The target was an HTH cro/C1-type domain-containing protein from Oceanospirillaceae.

Target sequence: MQSDNPENACPWNDFESNSQQLDPLVESAIEVRKTLQLTQVKFSRRLGISVRTLRDWEQGRRHPCGAARTLLRCIAKHPDLIS

Starting antibody Fv, with VH and VL each numbered sequentially: VH: EVQLVQSGAEVKKPGASVKVSCKASGYTFTILAMYWVRQAPGQGLEWIGEILPGSGRTNFNEKFKSRATLTVDTSTSTAYLELSSLRSEDTAVYYCARGSNFDYWGQGTLVTVSS VL: DIQMTQSPSSLSASVGDRVTITCKASQNIDDDLAWFQQKPGKAPKGLIYSTSDLQSGVPSRFSGSGSGTDFTLTISSLQPEDFATYYCQQNLDDPVTFGQGTKVEIK

Backbone model:
């Protein structure tokens, strides 16, 4: 069972932004995921977030905020931490 | 060019242990998990376990968990499978394979367990 | 454990034939399905990952399709080098499991 932790995704009202562009941090996370050869299911497990949250990020429906942004910045620099 | 080169064939007696090596080259060793799979003569493929070389974290098929040890040496880009308390039914070709996509495989290591 | 069941267990075909092999998972595996080719005495060779993505260097006559529990490997025009045993595999949940294999033989 996975839960949608609010700390992993911003409330809609607080982070309404340009939905035409994907968050650059999410773009880099997608590149990390593909480099590690991980599905969204396996990648979300390694990050400790629900697969629904990751799918929402990758589709641009929600944005990472708070601790999730720090996590994504860390793995962008050090993908081996979750490999 | 990615390569996985495994150690040579082994002949063991029941009760012994065997350690198979898999030397990786052509990519960043710590980025992808290393998988271990075996194939008994005339049989299909059976997953033993996996190791994440960056962290050393392992996951095992429960069937092997009590007897299998997976390690890596990142300085030589080499993964190791050790299987203890060998039985005749452990006779198989043992393979390493790279990443969740299993995109590259070692050539295989035949381990024969006989009295 | 997720069981993977291949059909048929063997088939005979001629060069040029279209060959279809199916793989059924005992529960939903999303698209985390791979196909492998193995010739006698050789290591398996990856053909397809994520249901339909060709591994590097694999000829375009190989294709994969399906989702959820039902998956298919297709060889559009069988070549002499394609006579081999084919395995499907799921890698969604531990333990990683393989189908029992499908042997493709010359007719």
């Amino acid at each position: 069972m996975q839960s949608d932790n609010p700390e992993n995704a911003c409330p809609w009202n607080d982070f309404e932004s340009n939905s035409q562009q994907l968050d650059p941090l999410v773009e880099s996370a997608i590149e990390v995921r593909k480099t590690l050869q991980l599905t969204q299911v396996k990648f979300s497990r390694r990050l400790g977030i629900s697969v629904r949250t990751l799918r929402d990020w990758e589709q641009g429906r929600r944005h990472p905020c708070g601790a999730a942004r720090t996590l994504l910045r860390c793995i962008a620099k050090h993908p081996d931490l979750i490999s | 060019e990615v390569q996985l080169v495994q150690s040579g064939a082994e002949v063991k007696k029941p009760g012994a242990s065997v350690k198979v090596s898999c030397k990786a080259s052509g990519y960043t060793f710590t980025i992808l998990a290393m998988y271990w799979v075996r194939q008994a003569p005339g049989q299909g493929l059976e997953w033993i376990g996996e190791i994440l070389p960056g962290s050393g974290r392992t996951n095992f098929n429960e069937k092997f968990k009590s007897r299998a040890t997976l390690t890596v040496d990142t300085s030589t880009s080499t993964a190791y499978l050790e299987l203890s308390s060998l039985r005749s039914e452990d006779t198989a070709v043992y393979y390493c394979a790279r990443g969740s996509n299993f995109d590259y495989w070692g050539q295989g290591t035949l381990v024969t367990v006989s009295s | 454990d997720i069981q993977m069941t291949q059909s048929p267990s063997s088939l005979s075909a001629s060069v040029g034939d279209r060959v279809t092999i199916t793989c059924k998972a005992s529960q939903n595996i999303d698209d985390d399905l791979a196909w492998f080719q193995q010739k006698p005495g050789k290591a398996p060779k990856g053909l397809i990952y994520s249901t339909s993505d060709l591994q590097s260097g694999v000829p375009s006559r190989f294709s994969g399709s399906g989702s959820g529990t039902d998956f298919t490997l297709t060889i559009s025009s069988l070549q002499p080098e394609d006579f081999a045993t084919y395995y499907c595999q799921q890698n969604l949940d531990d333990p990683v499991t393989f189908g029992q294999g499908t042997k493709v033989e010359i007719k």

Nothing here was measured: every structure and every effect on binding is a computed prediction.

The first candidate combined VH Leu32Ser and Tyr35Phe with VL Asn91Glu and Asp93Trp. With these present, the binder's predicted hold on the target loosened. In the parent, the starting design, VH Leu32 rested against target Leu36 and Gln37, VL Asn91 hydrogen-bonded to target Lys42, and VL Asp93 formed a salt bridge with target Arg45. VH Tyr35 made no consistent contact. The candidate could not be placed reliably on the target, so its contacts were unknown. Losing a hydrophobic side chain and a charge pair together was a plausible cause, but no single substitution could be blamed.

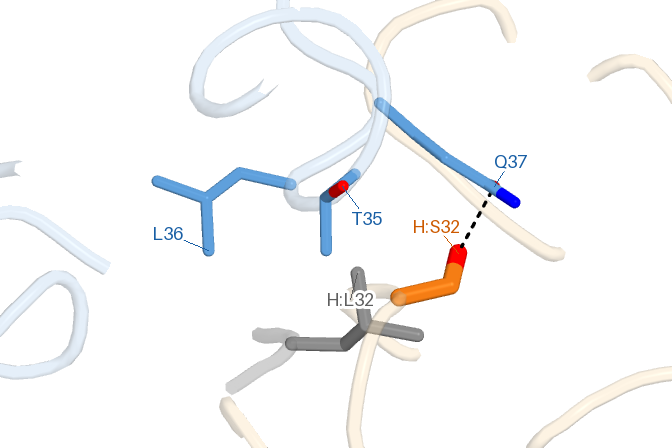
VH Leu32Ser near target Thr35, Leu36 and Gln37, with the old side chain in gray, the new one in orange and target residues in blue. Only one of the repeated predictions is pictured each time, with dashes for its possible hydrogen bonds; some don't hold up in repeat predictions, and the text doesn't count them.

The next candidate carried VH Pro53Thr with VL Asp30Glu, Asp32Ser and Asp94Glu, and these seemed to leave predicted affinity higher. In CDR-L1, the longer VL Glu30 kept the salt bridge to target Arg55, while VL Ser32 only grazed target Thr39, against which the aspartate had packed. VH Thr53 and VL Glu94 came into light contact with target Ser83 and Lys42, respectively, where their predecessors had no regular partner.

Elsewhere, VH Gly54 and Ser55 gained backbone-to-backbone hydrogen bonds with target Ser83, and VH Ser100 bonded to the backbone of target Gln37. The backbones of VL Asn91 and Leu92 lost their bonds to target Lys42 and Arg45. Removing the rigid proline may have let CDR-H2 settle against the target, although that substitution was never tested alone. This candidate became the parent.

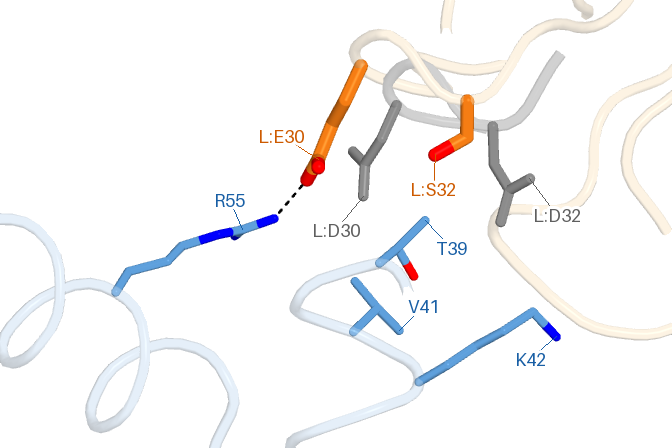
VL Asp30Glu and Asp32Ser with target Thr39, Val41, Lys42 and Arg55.

Between the parent and a candidate with VH Gly99Gln and VL Asn91Trp, the better predicted binder was the parent, by a wide margin. VH Gly99 in CDR-H3 had just brushed target Gln37, and VL Asn91 in CDR-L3 had hydrogen-bonded to target Lys42. No dependable model of the new complex emerged. Both substitutions added bulk near the target, and tryptophan lacks the amide oxygen that can accept a bond from lysine, so crowding or a lost polar contact could have been responsible.

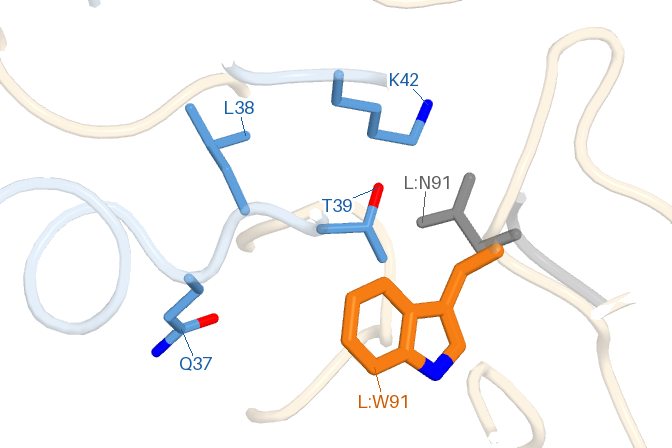
VL Asn91Trp, overlaid on the parent's pose, with target Gln37, Leu38, Thr39 and Lys42.

The pair VH Ile31Met and Asp103Tyr greatly reduced predicted affinity. In the parent, VH Ile31 lay against target Leu36 and VH Asp103 hydrogen-bonded to target Gln37. The candidate's binding geometry was uncertain. Methionine is hydrophobic but more flexible than isoleucine, and tyrosine replaces a compact carboxylate with a large ring, so either contact might have suffered.

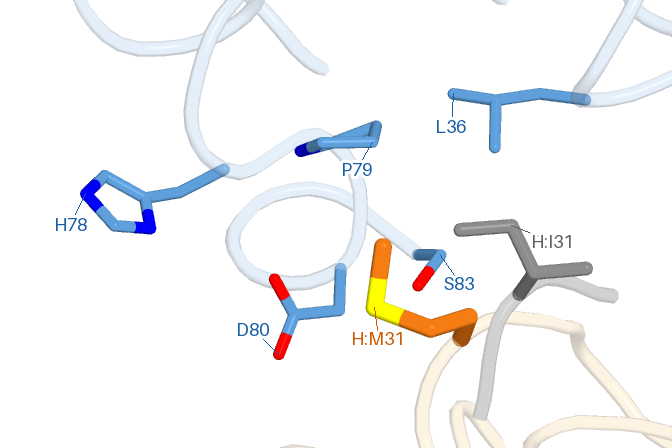
VH Ile31Met, superimposed on the parent's pose, with target Leu36, His78, Pro79, Asp80 and Ser83.

When VH Arg98Leu and Asp103Thr were present, the modelled hold on the target loosened sharply. Both positions faced target Gln37 from the base of CDR-H3, VH Arg98 touching it lightly and VH Asp103 forming a hydrogen bond. Again no trustworthy pose was found. An arginine and an aspartate at these positions often pair to support the loop in antibodies, so the substitutions may have disturbed its shape as well as the direct bond.

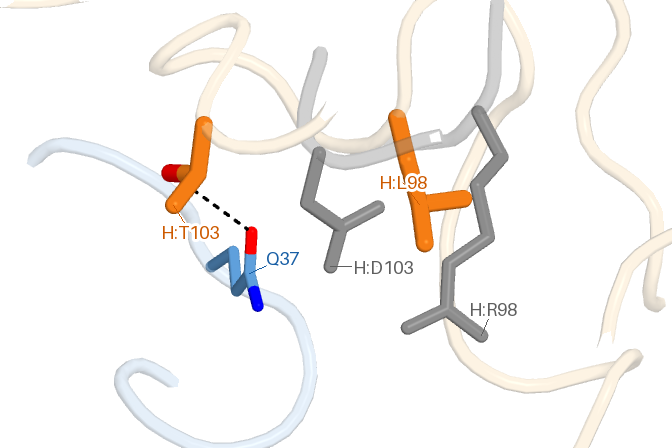
VH Asp103Thr and Arg98Leu beside target Gln37.

On its own, VH Gly54Gln appeared to leave predicted affinity lower. The glycine in CDR-H2 had bonded backbone to backbone with target Ser83. Glutamine instead leaned against target Asp80, and neighbouring VH Ser55 also lost its backbone bond to target Ser83. Glycine allows close approach and backbone angles that other residues disfavor, so adding a side chain probably displaced the loop, at a cost the new contact did not repay.

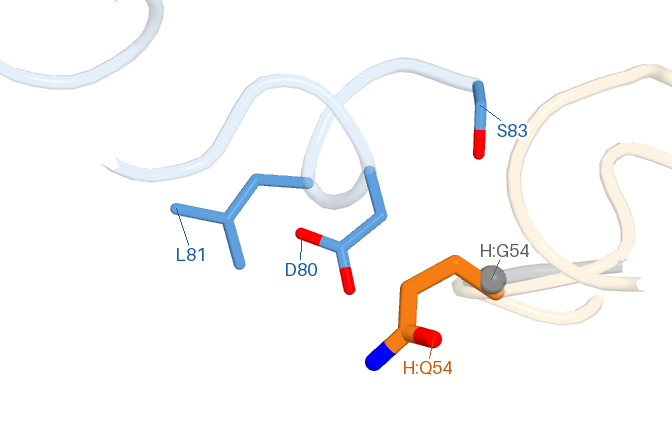
VH Gly54Gln with target Asp80, Leu81 and Ser83.

Of the parent and the VL Asp31Ser candidate, the better predicted binder was the candidate. Neither aspartate nor serine at this CDR-L1 position made lasting contact with the target, so the contacts did not explain the gain. Removing a negative charge next to VL Glu30 might have eased repulsion within the loop, but that was conjecture. The substitution was carried into the new parent.

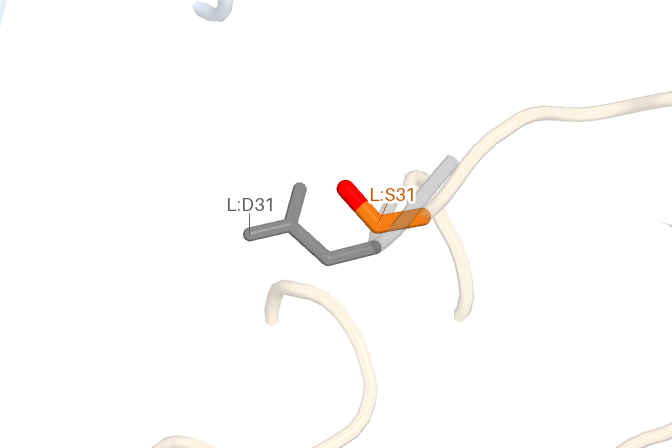
VL Asp31Ser, with no target residue near enough to be drawn.

Together, VH Leu52Asp and Asn101Tyr cut predicted affinity steeply. VH Leu52 had packed against target Arg46 and Ser83, while VH Asn101 lay against target Gln37 and bonded to it through its own backbone. The candidate had no credible placement. Aspartate might look like a natural partner for arginine, but it removes nonpolar surface and is costly to bury. Tyrosine could equally have crowded CDR-H3, and the two effects could not be separated.

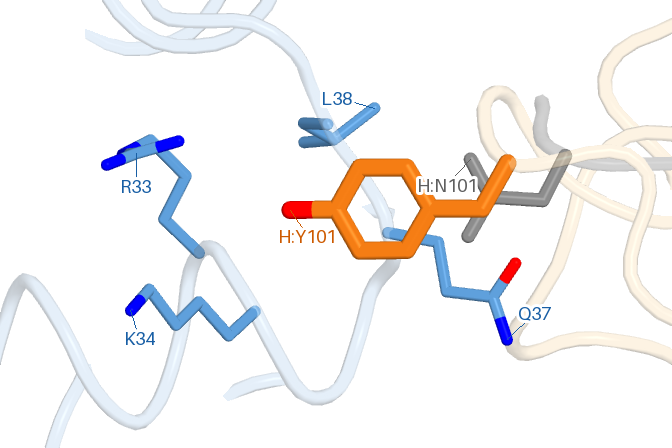
VH Asn101Tyr with target Arg33, Lys34, Gln37 and Leu38.

Another candidate joined VH Asp103Glu to VL Ser32Asn, Leu92Ala and Asp93Asn. With this set, the binder's expected hold was much looser. In the parent, VH Asp103 bonded to target Gln37, VL Ser32 skimmed target Thr39, VL Leu92 covered target Val41, and VL Asp93 paired with target Arg45. The new complex could not be modelled with confidence. Modest as the substitutions looked, alanine removed most of a hydrophobic side chain, asparagine at VL position 93 removed the charge a salt bridge needs, and glutamate lengthened a hydrogen-bonding side chain. Any of these may have contributed.

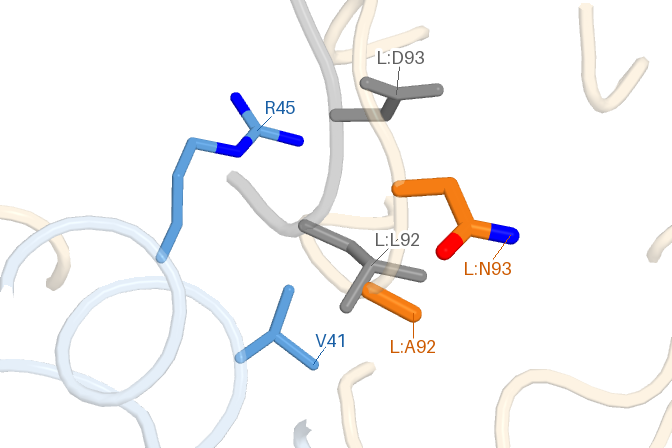
VL Leu92Ala and Asp93Asn with target Val41 and Arg45.

The single substitution VH Leu32Phe seemed to leave predicted affinity far lower. Leucine in CDR-H1 had fitted against target Leu36 and Gln37, whereas the phenylalanine candidate found no reliable binding position. Since both residues are hydrophobic, the likely issue was shape: a broad, rigid ring may not fit where a branched aliphatic side chain did.

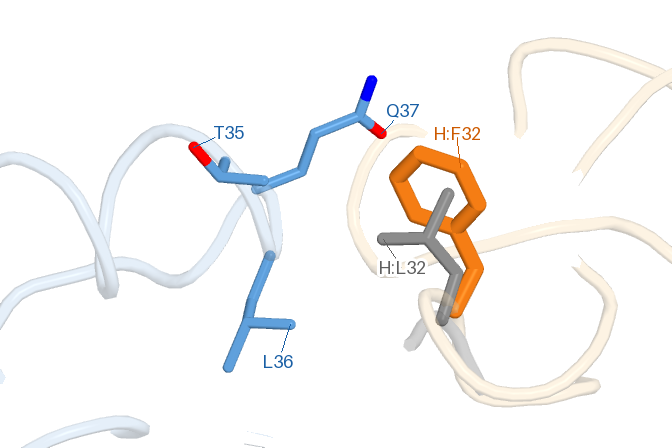
VH Leu32Phe with target Thr35, Leu36 and Gln37.

Comparing the parent with a candidate bearing VH Leu52Tyr and VL Pro95Thr, the predictions favored the candidate. VH Tyr52 kept the leucine's packing against target Arg46 and Ser83, and neither residue at VL position 95 engaged the target consistently. New backbone hydrogen bonds ran from VH Ile31 to target Ser83 and from VL Leu92 to target Thr39, although VH Arg57 now sat near the like-charged target Arg46. An aromatic ring can lie well against arginine, and replacing proline may have relaxed CDR-L3, but the credit could not be divided. Both substitutions passed into the parent.

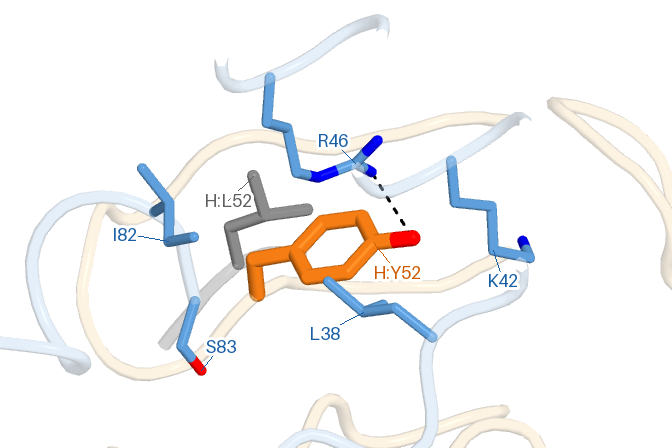
VH Leu52Tyr with target Leu38, Lys42, Arg46, Ile82 and Ser83.

The VH Gly54Trp substitution severely reduced predicted affinity. The parent's glycine still bonded to the backbone of target Ser83, while tryptophan left the complex without a convincing pose. Together with the glutamine result, this suggested that the position tolerated side chains poorly, with the bulkier one doing more harm.

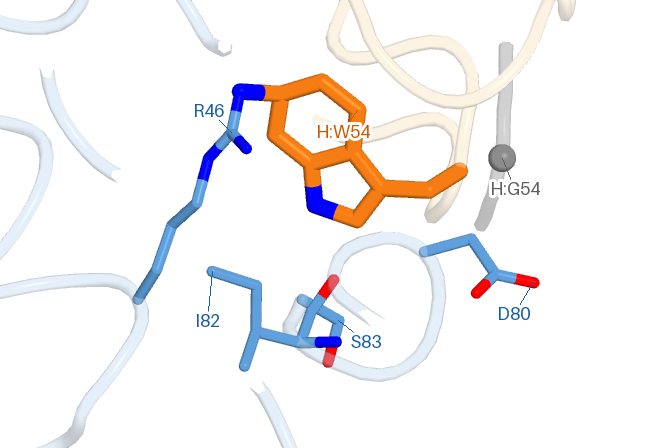
VH Gly54Trp with target Arg46, Asp80, Ile82 and Ser83.

With VH Leu32Ala, Ser55Ala and Arg98Tyr plus VL Asp93Leu, the predicted hold weakened greatly. In the parent, VH Leu32 met target Leu36 and Gln37, and VH Arg98 lightly touched the latter. VH Ser55 bonded to the backbone of target Ser83 through both its backbone and its hydroxyl. VL Asp93 lay against target Val41, bonded through its backbone to target Lys42 and formed the salt bridge with target Arg45. The candidate's contacts could not be established, but it had shed hydrophobic bulk, a hydroxyl and a complementary charge at once, which probably weakened several parts of the interface.

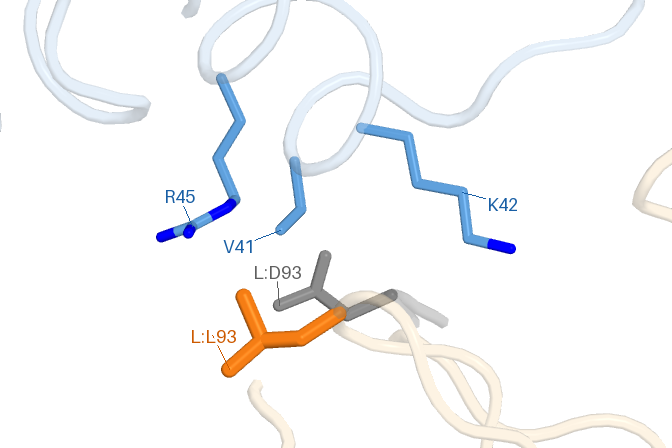
VL Asp93Leu with target Val41, Lys42 and Arg45.

It appeared that VH Arg57Trp and Ser100Tyr left computed affinity lower. VH Trp57 packed against target Arg46, replacing the like-charge approach. VH Tyr100 kept the serine's packing and backbone bond with target Gln37, and extended to target Thr39 and Lys42. However, the serine hydroxyl's bond to the backbone of target Gln37 disappeared, as did the backbone bonds from VH Ile31 to target Ser83 and VL Leu92 to target Thr39. The added packing apparently did not compensate for the lost hydrogen bonds.

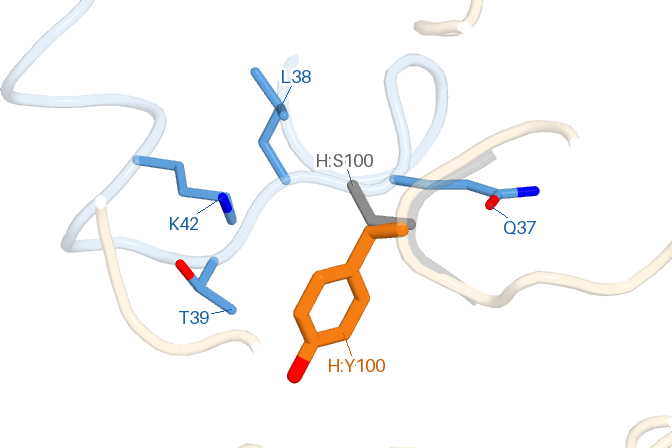
VH Ser100Tyr with target Gln37, Leu38, Thr39 and Lys42.

Against a candidate with VH Leu32Ile and Phe102Trp and VL Leu92Phe and Asp93Glu, the parent was by far the better predicted binder. VH Ile32 still met target Leu36 and Gln37, and VH Trp102 grazed target Gln37 as phenylalanine had. VL Phe92, however, gave up target Val41 and the backbone bond to target Thr39, merely brushing target Arg55. VL Glu93 stayed against target Val41 but lost its links to target Lys42 and Arg45, despite keeping its charge.

VH Ile31 traded its bond to target Ser83 for packing against target Leu36, VH Ser100 traded packing against target Gln37 for a backbone-to-backbone bond with it, and VH Gly54 lost its bond to target Ser83. The pattern suggested that even similar side chains could shift the loops out of position.

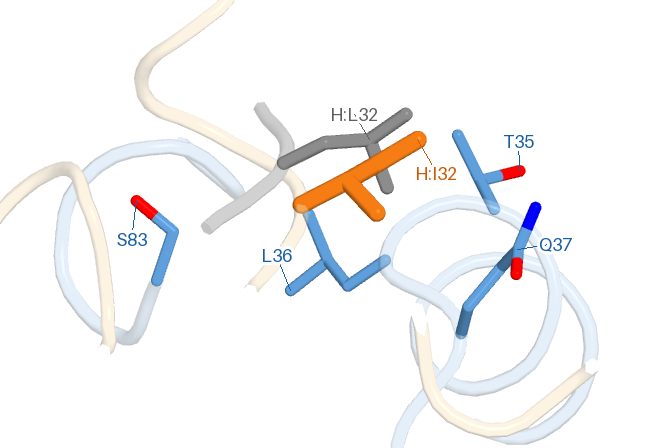
VH Leu32Ile with target Thr35, Leu36, Gln37 and Ser83.

Combining VH Ile31Val, Ser100Lys and Asp103Glu with VL Leu92Trp strongly reduced predicted affinity. In the parent, VH Ile31 bonded through its backbone to target Ser83, VH Ser100 and Asp103 bonded to target Gln37, and VL Leu92 engaged target Thr39 and Val41. No reliable arrangement was obtained for the candidate. Lysine brought length and positive charge near target Lys42, and tryptophan may have overfilled the leucine's site, but neither was tested alone.

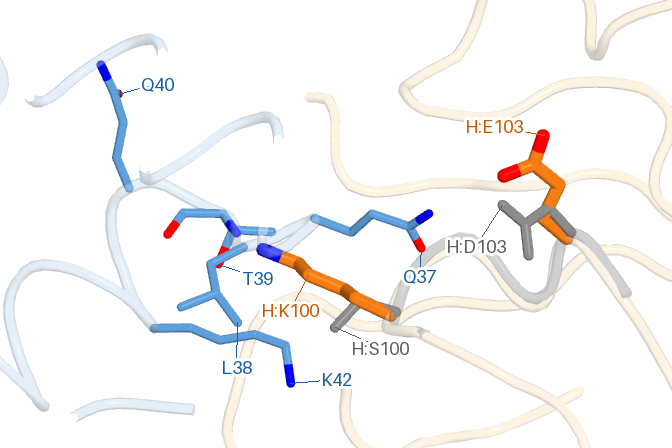
VH Ser100Lys and Asp103Glu, laid over the parent's pose, with target Gln37, Leu38, Thr39, Gln40 and Lys42.

The best design overall carried VH Leu52Tyr and Pro53Thr with VL Asp30Glu, Asp31Ser, Asp32Ser, Asp94Glu and Pro95Thr. It was predicted to bind far better than the starting design, and its interface was modelled with confidence.

Final sequence: VH: EVQLVQSGAEVKKPGASVKVSCKASGYTFTILAMYWVRQAPGQGLEWIGEIYTGSGRTNFNEKFKSRATLTVDTSTSTAYLELSSLRSEDTAVYYCARGSNFDYWGQGTLVTVSS VL: DIQMTQSPSSLSASVGDRVTITCKASQNIESSLAWFQQKPGKAPKGLIYSTSDLQSGVPSRFSGSGSGTDFTLTISSLQPEDFATYYCQQNLDETVTFGQGTKVEIK

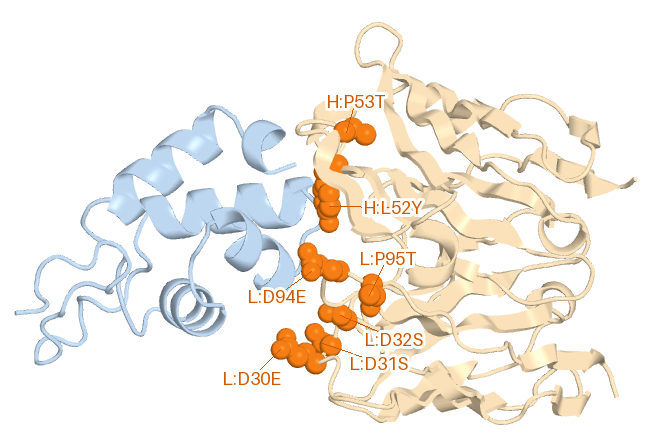
The final complex, with the target in pale blue, the binder in pale orange and side chains that differ from the start as orange spheres.

For this target, the predictions favored compact polar residues around its Gln37: VH Ser100, Asn101 and Asp103. They favored leucine at VH position 32 against target Leu36 and Gln37. Target Ser83 was held by the backbones of VH Thr30, Ile31, Gly54 and Ser55, with glycine preferred at position 54 and the VH Ser55 hydroxyl adding to the grip. VH Tyr52 offered an aromatic face to target Arg46.

In VL, the favored arrangement met the target's positive charges with acidic or polar side chains: Glu30 at target Arg55, Asp93 and Glu94 at target Arg45, and Asn91 at target Lys42. VL Leu92 supplied aliphatic cover for target Val41, and serine was preferred to aspartate at VL position 31, away from direct contact.

The clearest things to avoid were glutamine or tryptophan at VH position 54 and phenylalanine at VH position 32, each tested alone. Every candidate that replaced VH Asp103, VL Leu92 or VL Asp93 also fared worse, though always alongside other substitutions. Overall, the predictions favored preserving close backbone hydrogen bonds and well-placed charge pairs over adding bulk to reach more of the target.